Engineer: The target is a DUF3299 domain-containing protein from Cytophagales: MGRWFQRRVQTLWTGVLLCFSAGFVALGQIPPPVTNGWALFSQVKYSQRFFKEYNESFLVPAFDARMRQYENQEVLLKGHYMPLDLEEKNVIILSKFPYSACFFCGGAGPESVAEIHFRTKPPRFKTDQVLQVSGKLVLNTNDVNHMNFILKDAELIIP

The starting minibinder is: MELSAMFKRFIELAKELAASDSPSAEVFRKFLEYIENPENREKAYELFKIGGFFGFLKRLKKR

This is the structural model for those sequences.
């Protein structure tokens, strides 16, 4: 008698929890875009790692669980166009700092540069043109051929 | 100071790009000016060891 009742009560309780959880997820909020992506990137720490493929040590970002919550989230960046013509279509480099003080001149760290993959072909930009872009965050730890911070399916935001 | 073979190849590529008609040429001219100072060259080598920066140059369009 008690075991039958106990099983029945737990079944009902489990069913209620599943419905509540499913309802909560279904009513879940679309998180607002991260409005200052550079501030988010500045929280990332780096460590040295040896890559056998290149016989060289590289600095790699340590993306913790809190940082990984932002993967595939919309991130806004306002920065300077870098005149780096890449073989990939619709890809540009955006810098937090102007060309004279950017990452390529040793003035800033890897958190100040992002690789932007536009969803559609962007217009041509001028060196140091200030752009506002929005895209889905991709966190790159291990591929030394790409920047650590990538925006995919990106769009130019026109004020 | 000893530079890695890869960083030396990077500098040679930068010289080629700086002399080109590429839109990227100005970036590499400025980089080459920066590393004329040995202290700056050492800083550039440490930045070269940051991932995407190294592999990034292999993705640049040729003239």
């Amino acid at each position: 008698m008690g075991r039958w009742f106990q099983r029945r009560v737990q079944t009902l309780w489990t069913g209620v929890l599943l419905c509540f959880s499913a309802g909560f997820v279904a009513l879940g909020q679309i998180p607002p875009p991260v409005t200052n992506g550079w501030a988010l990137f500045s929280q990332v720490k780096y460590s040295q790692r040896f890559f056998k493929e290149y016989n060289e040590s590289f600095l790699v970002p340590a993306f913790d669980a809190r940082m990984r919550q932002y993967e595939n989230q919309e991130v806004l960046l306002k920065g300077h166009y870098m005149p780096l013509d890449l073989e990939e279509k619709n890809v540009i480099i955006l810098s937090k700092f102007p060309y004279s003080a950017c990452f390529f001149c040793g003035g800033a760290g890897p958190e100040s540069v992002a690789e932007i993959h536009f969803r559609t072909k962007p217009p041509r930009f001028k060196t140091d043109q200030v752009l506002q872009v929005s895209g889905k965050l991709v966190l790159n730890t291990n591929d030394v051929n790409h920047m650590n911070f990538i925006l995919k399916d990106a769009e130019l935001i026109i004020p | 100071m000893e530079l890695s073979a890869m960083f030396k190849r990077f500098i040679e590529l930068a010289k080629e790009l700086a002399a080109s008609d590429s839109p990227s040429a100005e970036v590499f001219r400025k980089f080459l000016e920066y590393i004329e100072n040995p202290e700056n060259r050492e800083k550039a080598y440490e930045l070269f060891k940051i991932g995407g920066f190294f592999g990034f140059l292999k993705r640049l369009k040729k003239r």

Analyst: All structures here are computed, and every verdict on binding comes from those models rather than from measurement.

Engineer: Is predicted binding diminished in the binder's S24N variant?

Analyst: No, it is about the same. With either serine or asparagine at this helix 2 position, the binder finds no reliable placement on the target. The starting design remains the baseline.

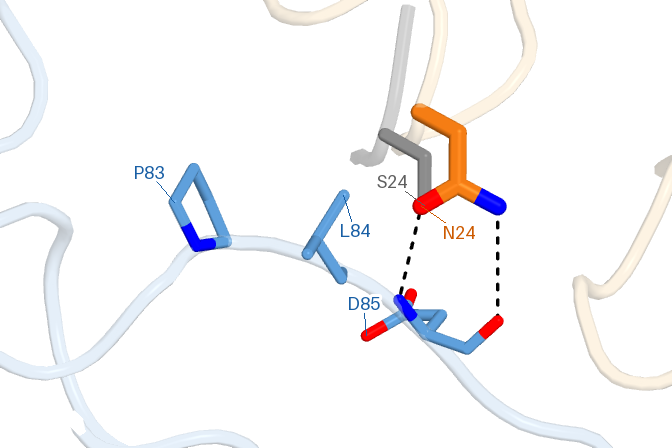
S24N near target Pro83, Leu84 and Asp85, with the old side chain gray, the new one orange and target residues blue. Each close-up shows one of several predicted models, with close polar atoms joined by dashes; the text goes by what most predictions agree on, which may be fewer bonds.

Engineer: True or false: K49F is predicted to favor binding.

Analyst: False; it makes little difference. A loop lysine becomes aromatic, but the docking stays uncertain, so the mutation is set aside.

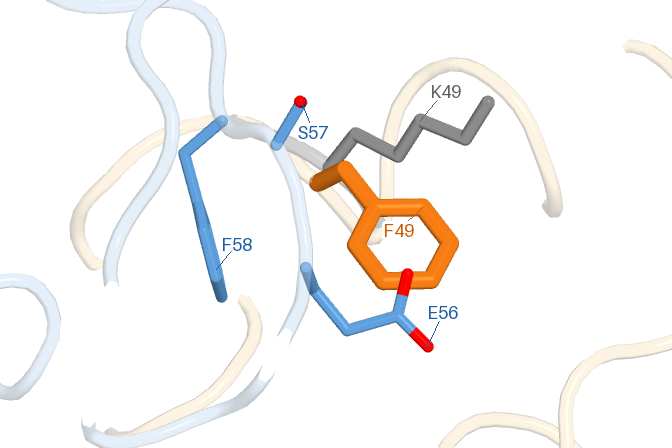
K49F beside target Glu56, Ser57 and Phe58.

Engineer: Is combining S24N, L47N and K49F an upgrade?

Analyst: Yes, a large predicted upgrade, and the new baseline. The binder now docks convincingly. Its Asn24 hydrogen-bonds to the backbone of target Asp85. Its Asn47, in helix 3, bonds to the backbone of target Phe103 and Ala108. Its Phe49 lies against target Glu56 and Phe58 and pairs backbones with Leu59. L47N is never tried alone, so it may act by itself or need the others.

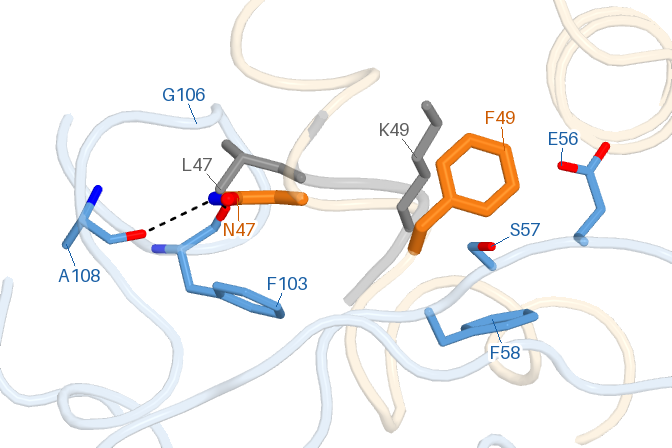
K49F and L47N with target Glu56, Phe58, Phe103 and Ala108.

Engineer: Do N47T, F56M and K61H together diminish predicted binding?

Analyst: Yes, so the baseline stands. Binder Thr47 still touches target Phe103 but lacks asparagine's hydrogen bonds. In helix 4, Met56 keeps target Leu84 and Phe104 while losing Ile93 and Met147. His61 gives up the loop lysine's hold on target Asp85, Leu86 and Glu87. Any of these could contribute.

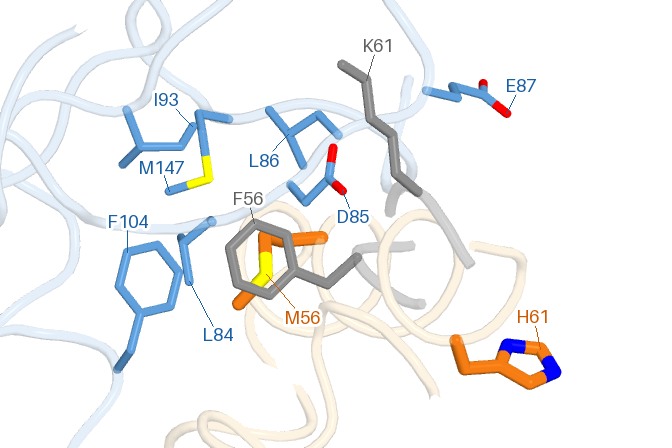
F56M and K61H with target Leu84, Asp85, Glu87 and Phe104.

Engineer: True or false: G52A should favor binding in the model.

Analyst: False; it disfavors binding and is dropped. The binder's loop glycine makes backbone hydrogen bonds with target Val144 and His146, whereas alanine rests against Met147. The added methyl probably shifts a closely fitted loop.

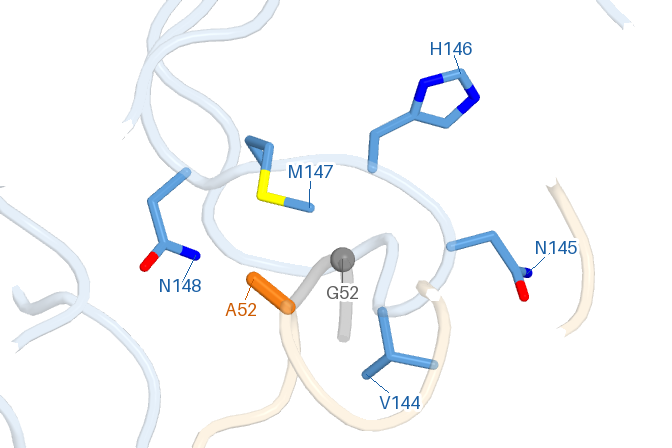
G52A near target Val144, His146 and Met147.

Engineer: Is P23N with V27R an upgrade?

Analyst: No, a predicted downgrade, and neither is kept. Binder Asn23, in a loop, adds a hydrogen bond to target Asp85. Arg27, in helix 2, gains one to target Thr127 but loses valine's contact with Leu84 and backbone bond to Tyr99. The new polar contacts may not repay those losses.

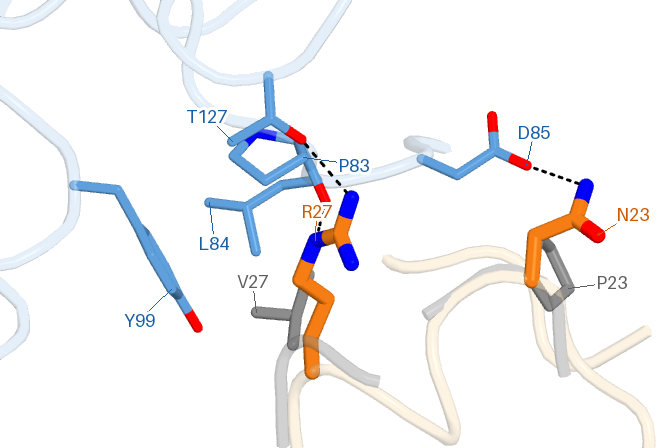
V27R and P23N with target Leu84, Asp85, Tyr99 and Thr127.

Engineer: Is predicted binding diminished by I50M plus F56L?

Analyst: No, it is enhanced, and both join the baseline. Binder Met50, in a loop, touches target Leu59, Phe103 and Pro110, as isoleucine does. Leu56 keeps target Leu84 and Phe104 but loses Ile93 and Met147, and binder Gly52 loses its backbone bonds. The contacts don't explain the gain.

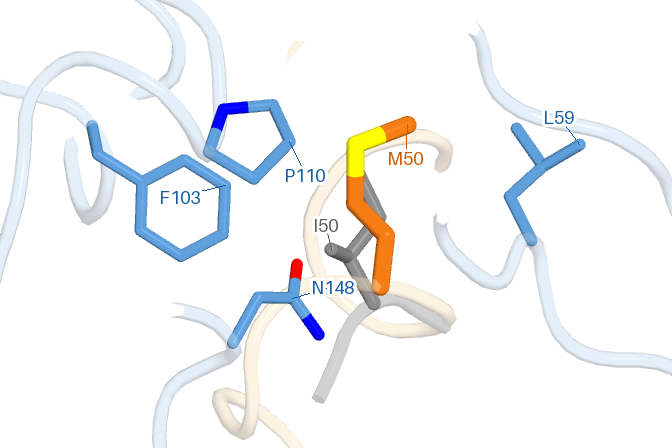
I50M with target Leu59, Phe103 and Pro110.

Engineer: True or false: N47I with M50F is expected to favor binding.

Analyst: False; the pair disfavors it and is discarded. Binder Phe50 retains methionine's partners and adds target Tyr46. Ile47 nestles against target Phe103 and Gly106, but its hydrocarbon side chain cannot hydrogen-bond to their loop's backbone, a plausible cost.

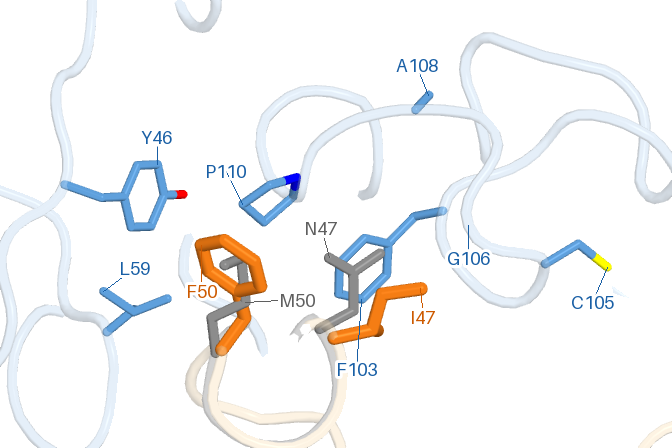
M50F and N47I with target Tyr46, Phe103, Gly106 and Ala108.

Engineer: Is F48N with G52A an upgrade?

Analyst: No, a predicted downgrade, leaving the baseline unchanged. In helix 3, binder Phe48 only grazes the target, while Asn48 contacts Phe58 and bonds to Leu59's backbone. But Ala52 now meets target Phe103, and binder Asn47 loses its hold on that residue. The methyl may be intruding.

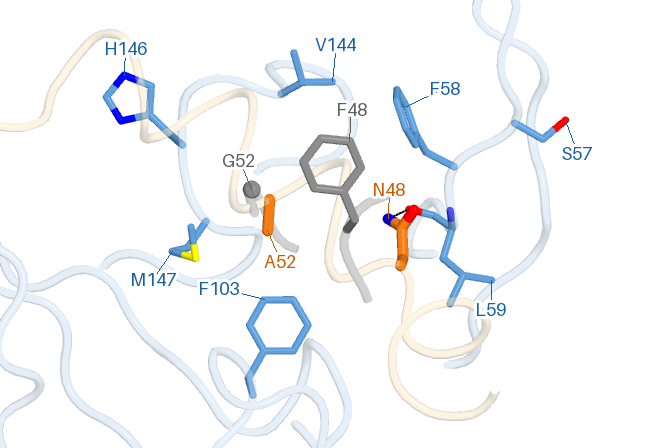
G52A and F48N with target Phe58, Leu59 and Phe103.

Engineer: Do P23R and K30R diminish predicted binding?

Analyst: No, they enhance it and are carried forward. Binder Arg23 lies against target Asp85, which proline hardly reaches, although the positive Arg124 is close by. Arg30, in helix 2, keeps lysine's contact with target Tyr99, and binder Lys61 gains a salt bridge to Asp85. Positive charge near that aspartate may help, though neither mutation is isolated.

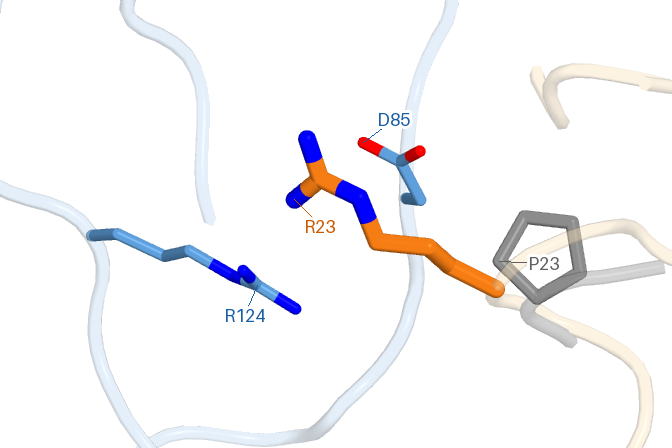
P23R with target Asp85 and Arg124.

Engineer: True or false: N47D with L60R would favor binding in the model.

Analyst: False; it strongly disfavors binding, and the baseline holds. Binder Asp47 has asparagine's shape but no side-chain hydrogen to donate, and the bonds to target Phe103 and Ala108 vanish. In the binder's tail, Arg60 loses leucine's packing on target Leu84. Both changes put charge where a neutral group fits.

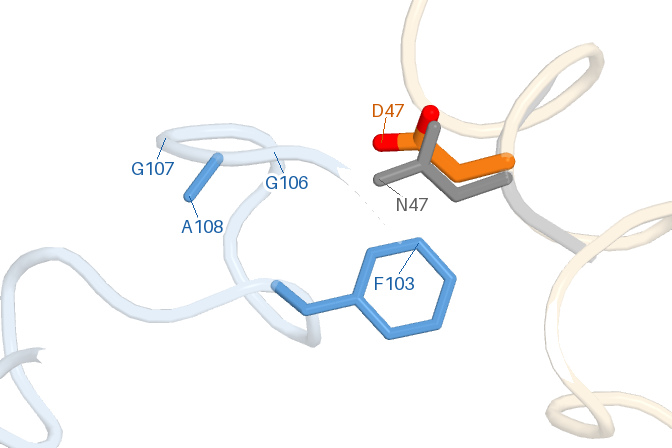
N47D with target Phe103, Gly106 and Ala108.

Engineer: Is A44I an upgrade?

Analyst: Yes, a predicted upgrade, so it enters the baseline. The binder's helix 3 alanine only skims target Phe104, Cys105 and Gly106, while isoleucine settles against Cys105. The larger hydrophobic group probably fills spare room, outweighing the contacts binder Val27 loses with target Tyr99.

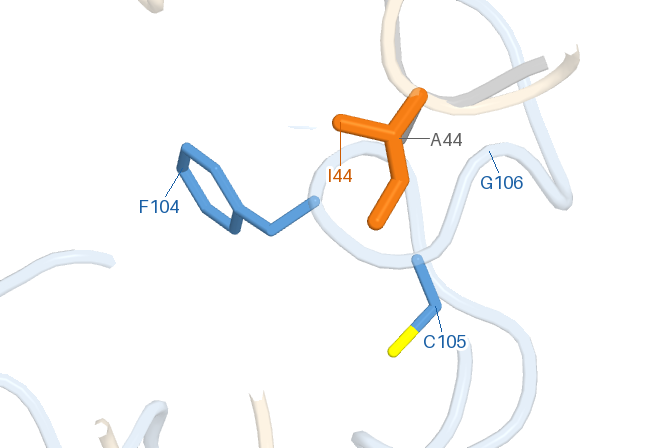
A44I with target Phe104, Cys105 and Gly106.

Engineer: Is predicted binding diminished in the F54Y variant?

Analyst: No, it is roughly unchanged, and the baseline keeps phenylalanine. That helix 4 ring contacts target Tyr54, Phe58 and Val144, whereas tyrosine finds no lasting partner. Binder Leu56 picks up target Leu86, Ile93 and Met147, perhaps compensating.

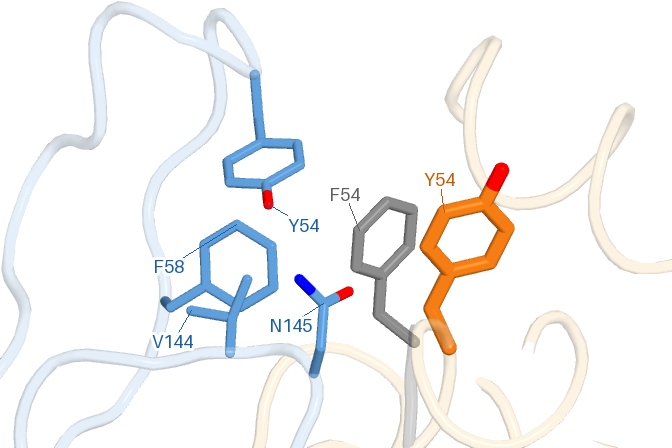
F54Y with target Tyr54, Phe58 and Val144.

Engineer: True or false: N47E, L60F and K62G together should favor predicted binding.

Analyst: False; they disfavor it severely and are rejected. The binder no longer docks reliably. Glu47 cannot donate asparagine's hydrogen bonds, and Phe60 adds bulk where leucine meets target Leu84 and Leu86. The replaced Lys62 only brushes target Glu87. Blame cannot be divided among them.

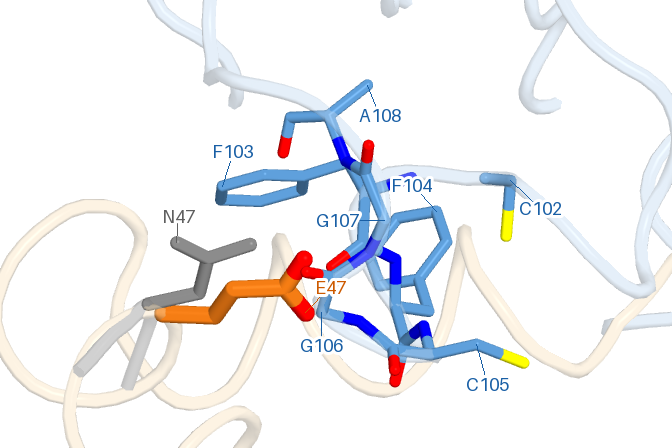
N47E overlaid on the earlier design's pose, with target Phe103, Gly106 and Ala108.

Engineer: Is K58T an upgrade?

Analyst: No, more of a sidegrade in the predictions, so lysine stays. Shortening this helix 4 side chain removes a hydrogen bond to target Asn145, while binder Leu56 gains target Ile93 and Met147. That bond seems dispensable.

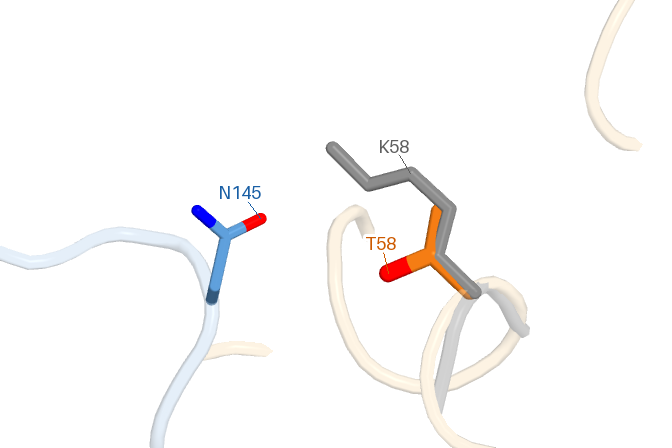
K58T beside target Asn145.

Engineer: Is predicted binding diminished by F48L with R59Q?

Analyst: Yes, greatly, and neither is kept. Binder position 48 has no consistent target contact either way. Arg59, in helix 4, forms salt bridges with target Glu88 and Glu115 and both bonds to and leans on His146. Neutral glutamine keeps only the bonds to the backbone of target Glu87 and Asn145. Lost charge pairing is the likely cause, though F48L could affect the binder's fold.

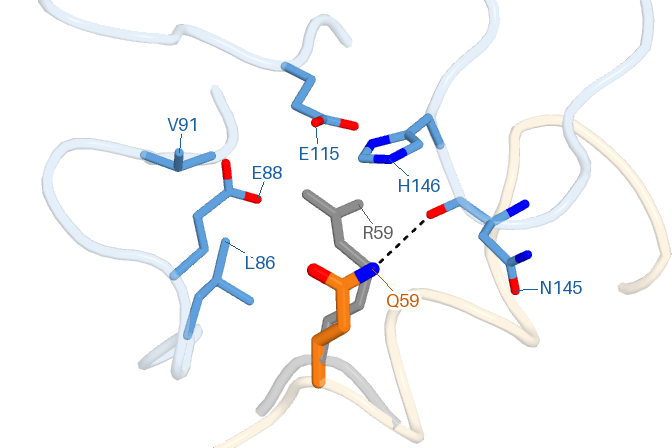
R59Q with target Glu88, Glu115, Asn145 and His146.

Engineer: Which design is best overall?

Analyst: The baseline carrying P23R, N24 from S24N, K30R, A44I, L47N, K49F, I50M and F56L, with a confidently modelled interface and far better predicted binding than the start: MELSAMFKRFIELAKELAASDSRNAEVFRRFLEYIENPENREKIYENFFMGGFFGLLKRLKKR

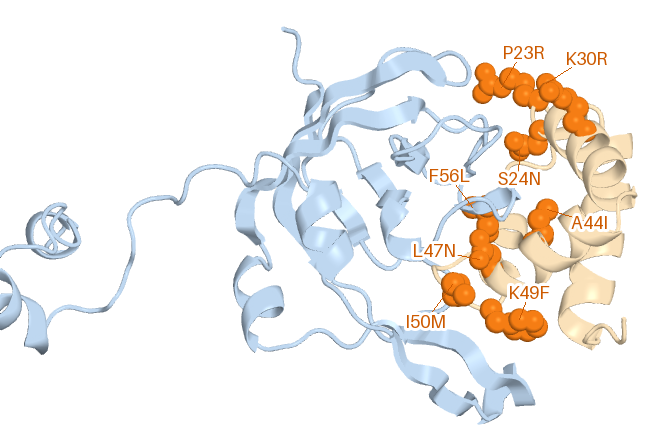
The final complex, with the target pale blue, the binder pale orange and side chains that differ from the start as orange spheres.

Engineer: What does this target want from a binder?

Analyst: The predictions favor hydrophobic packing anchored by well-placed polar groups. Binder Asn47 supplies a neutral hydrogen-bond donor for the backbone of target Phe103 and Ala108. Binder Arg59 supplies a long positive side chain for target Glu88 and Glu115, while Arg23, Asn24 and Lys61 gather around target Asp85.

For packing, the models favor binder Ile44 on target Cys105, aromatic Phe49 on Phe58, Met50 and Phe53 on Phe103, Leu56 on Phe104, and Leu60 on Leu84 and Leu86. Binder positions 54 and 58 tolerate tyrosine and threonine, respectively.

The predictions argue against alanine at binder position 52. They also caution against replacing Asn47, neutralizing Arg59, or putting arginine at 27 or 60, though those changes are only seen alongside other mutations.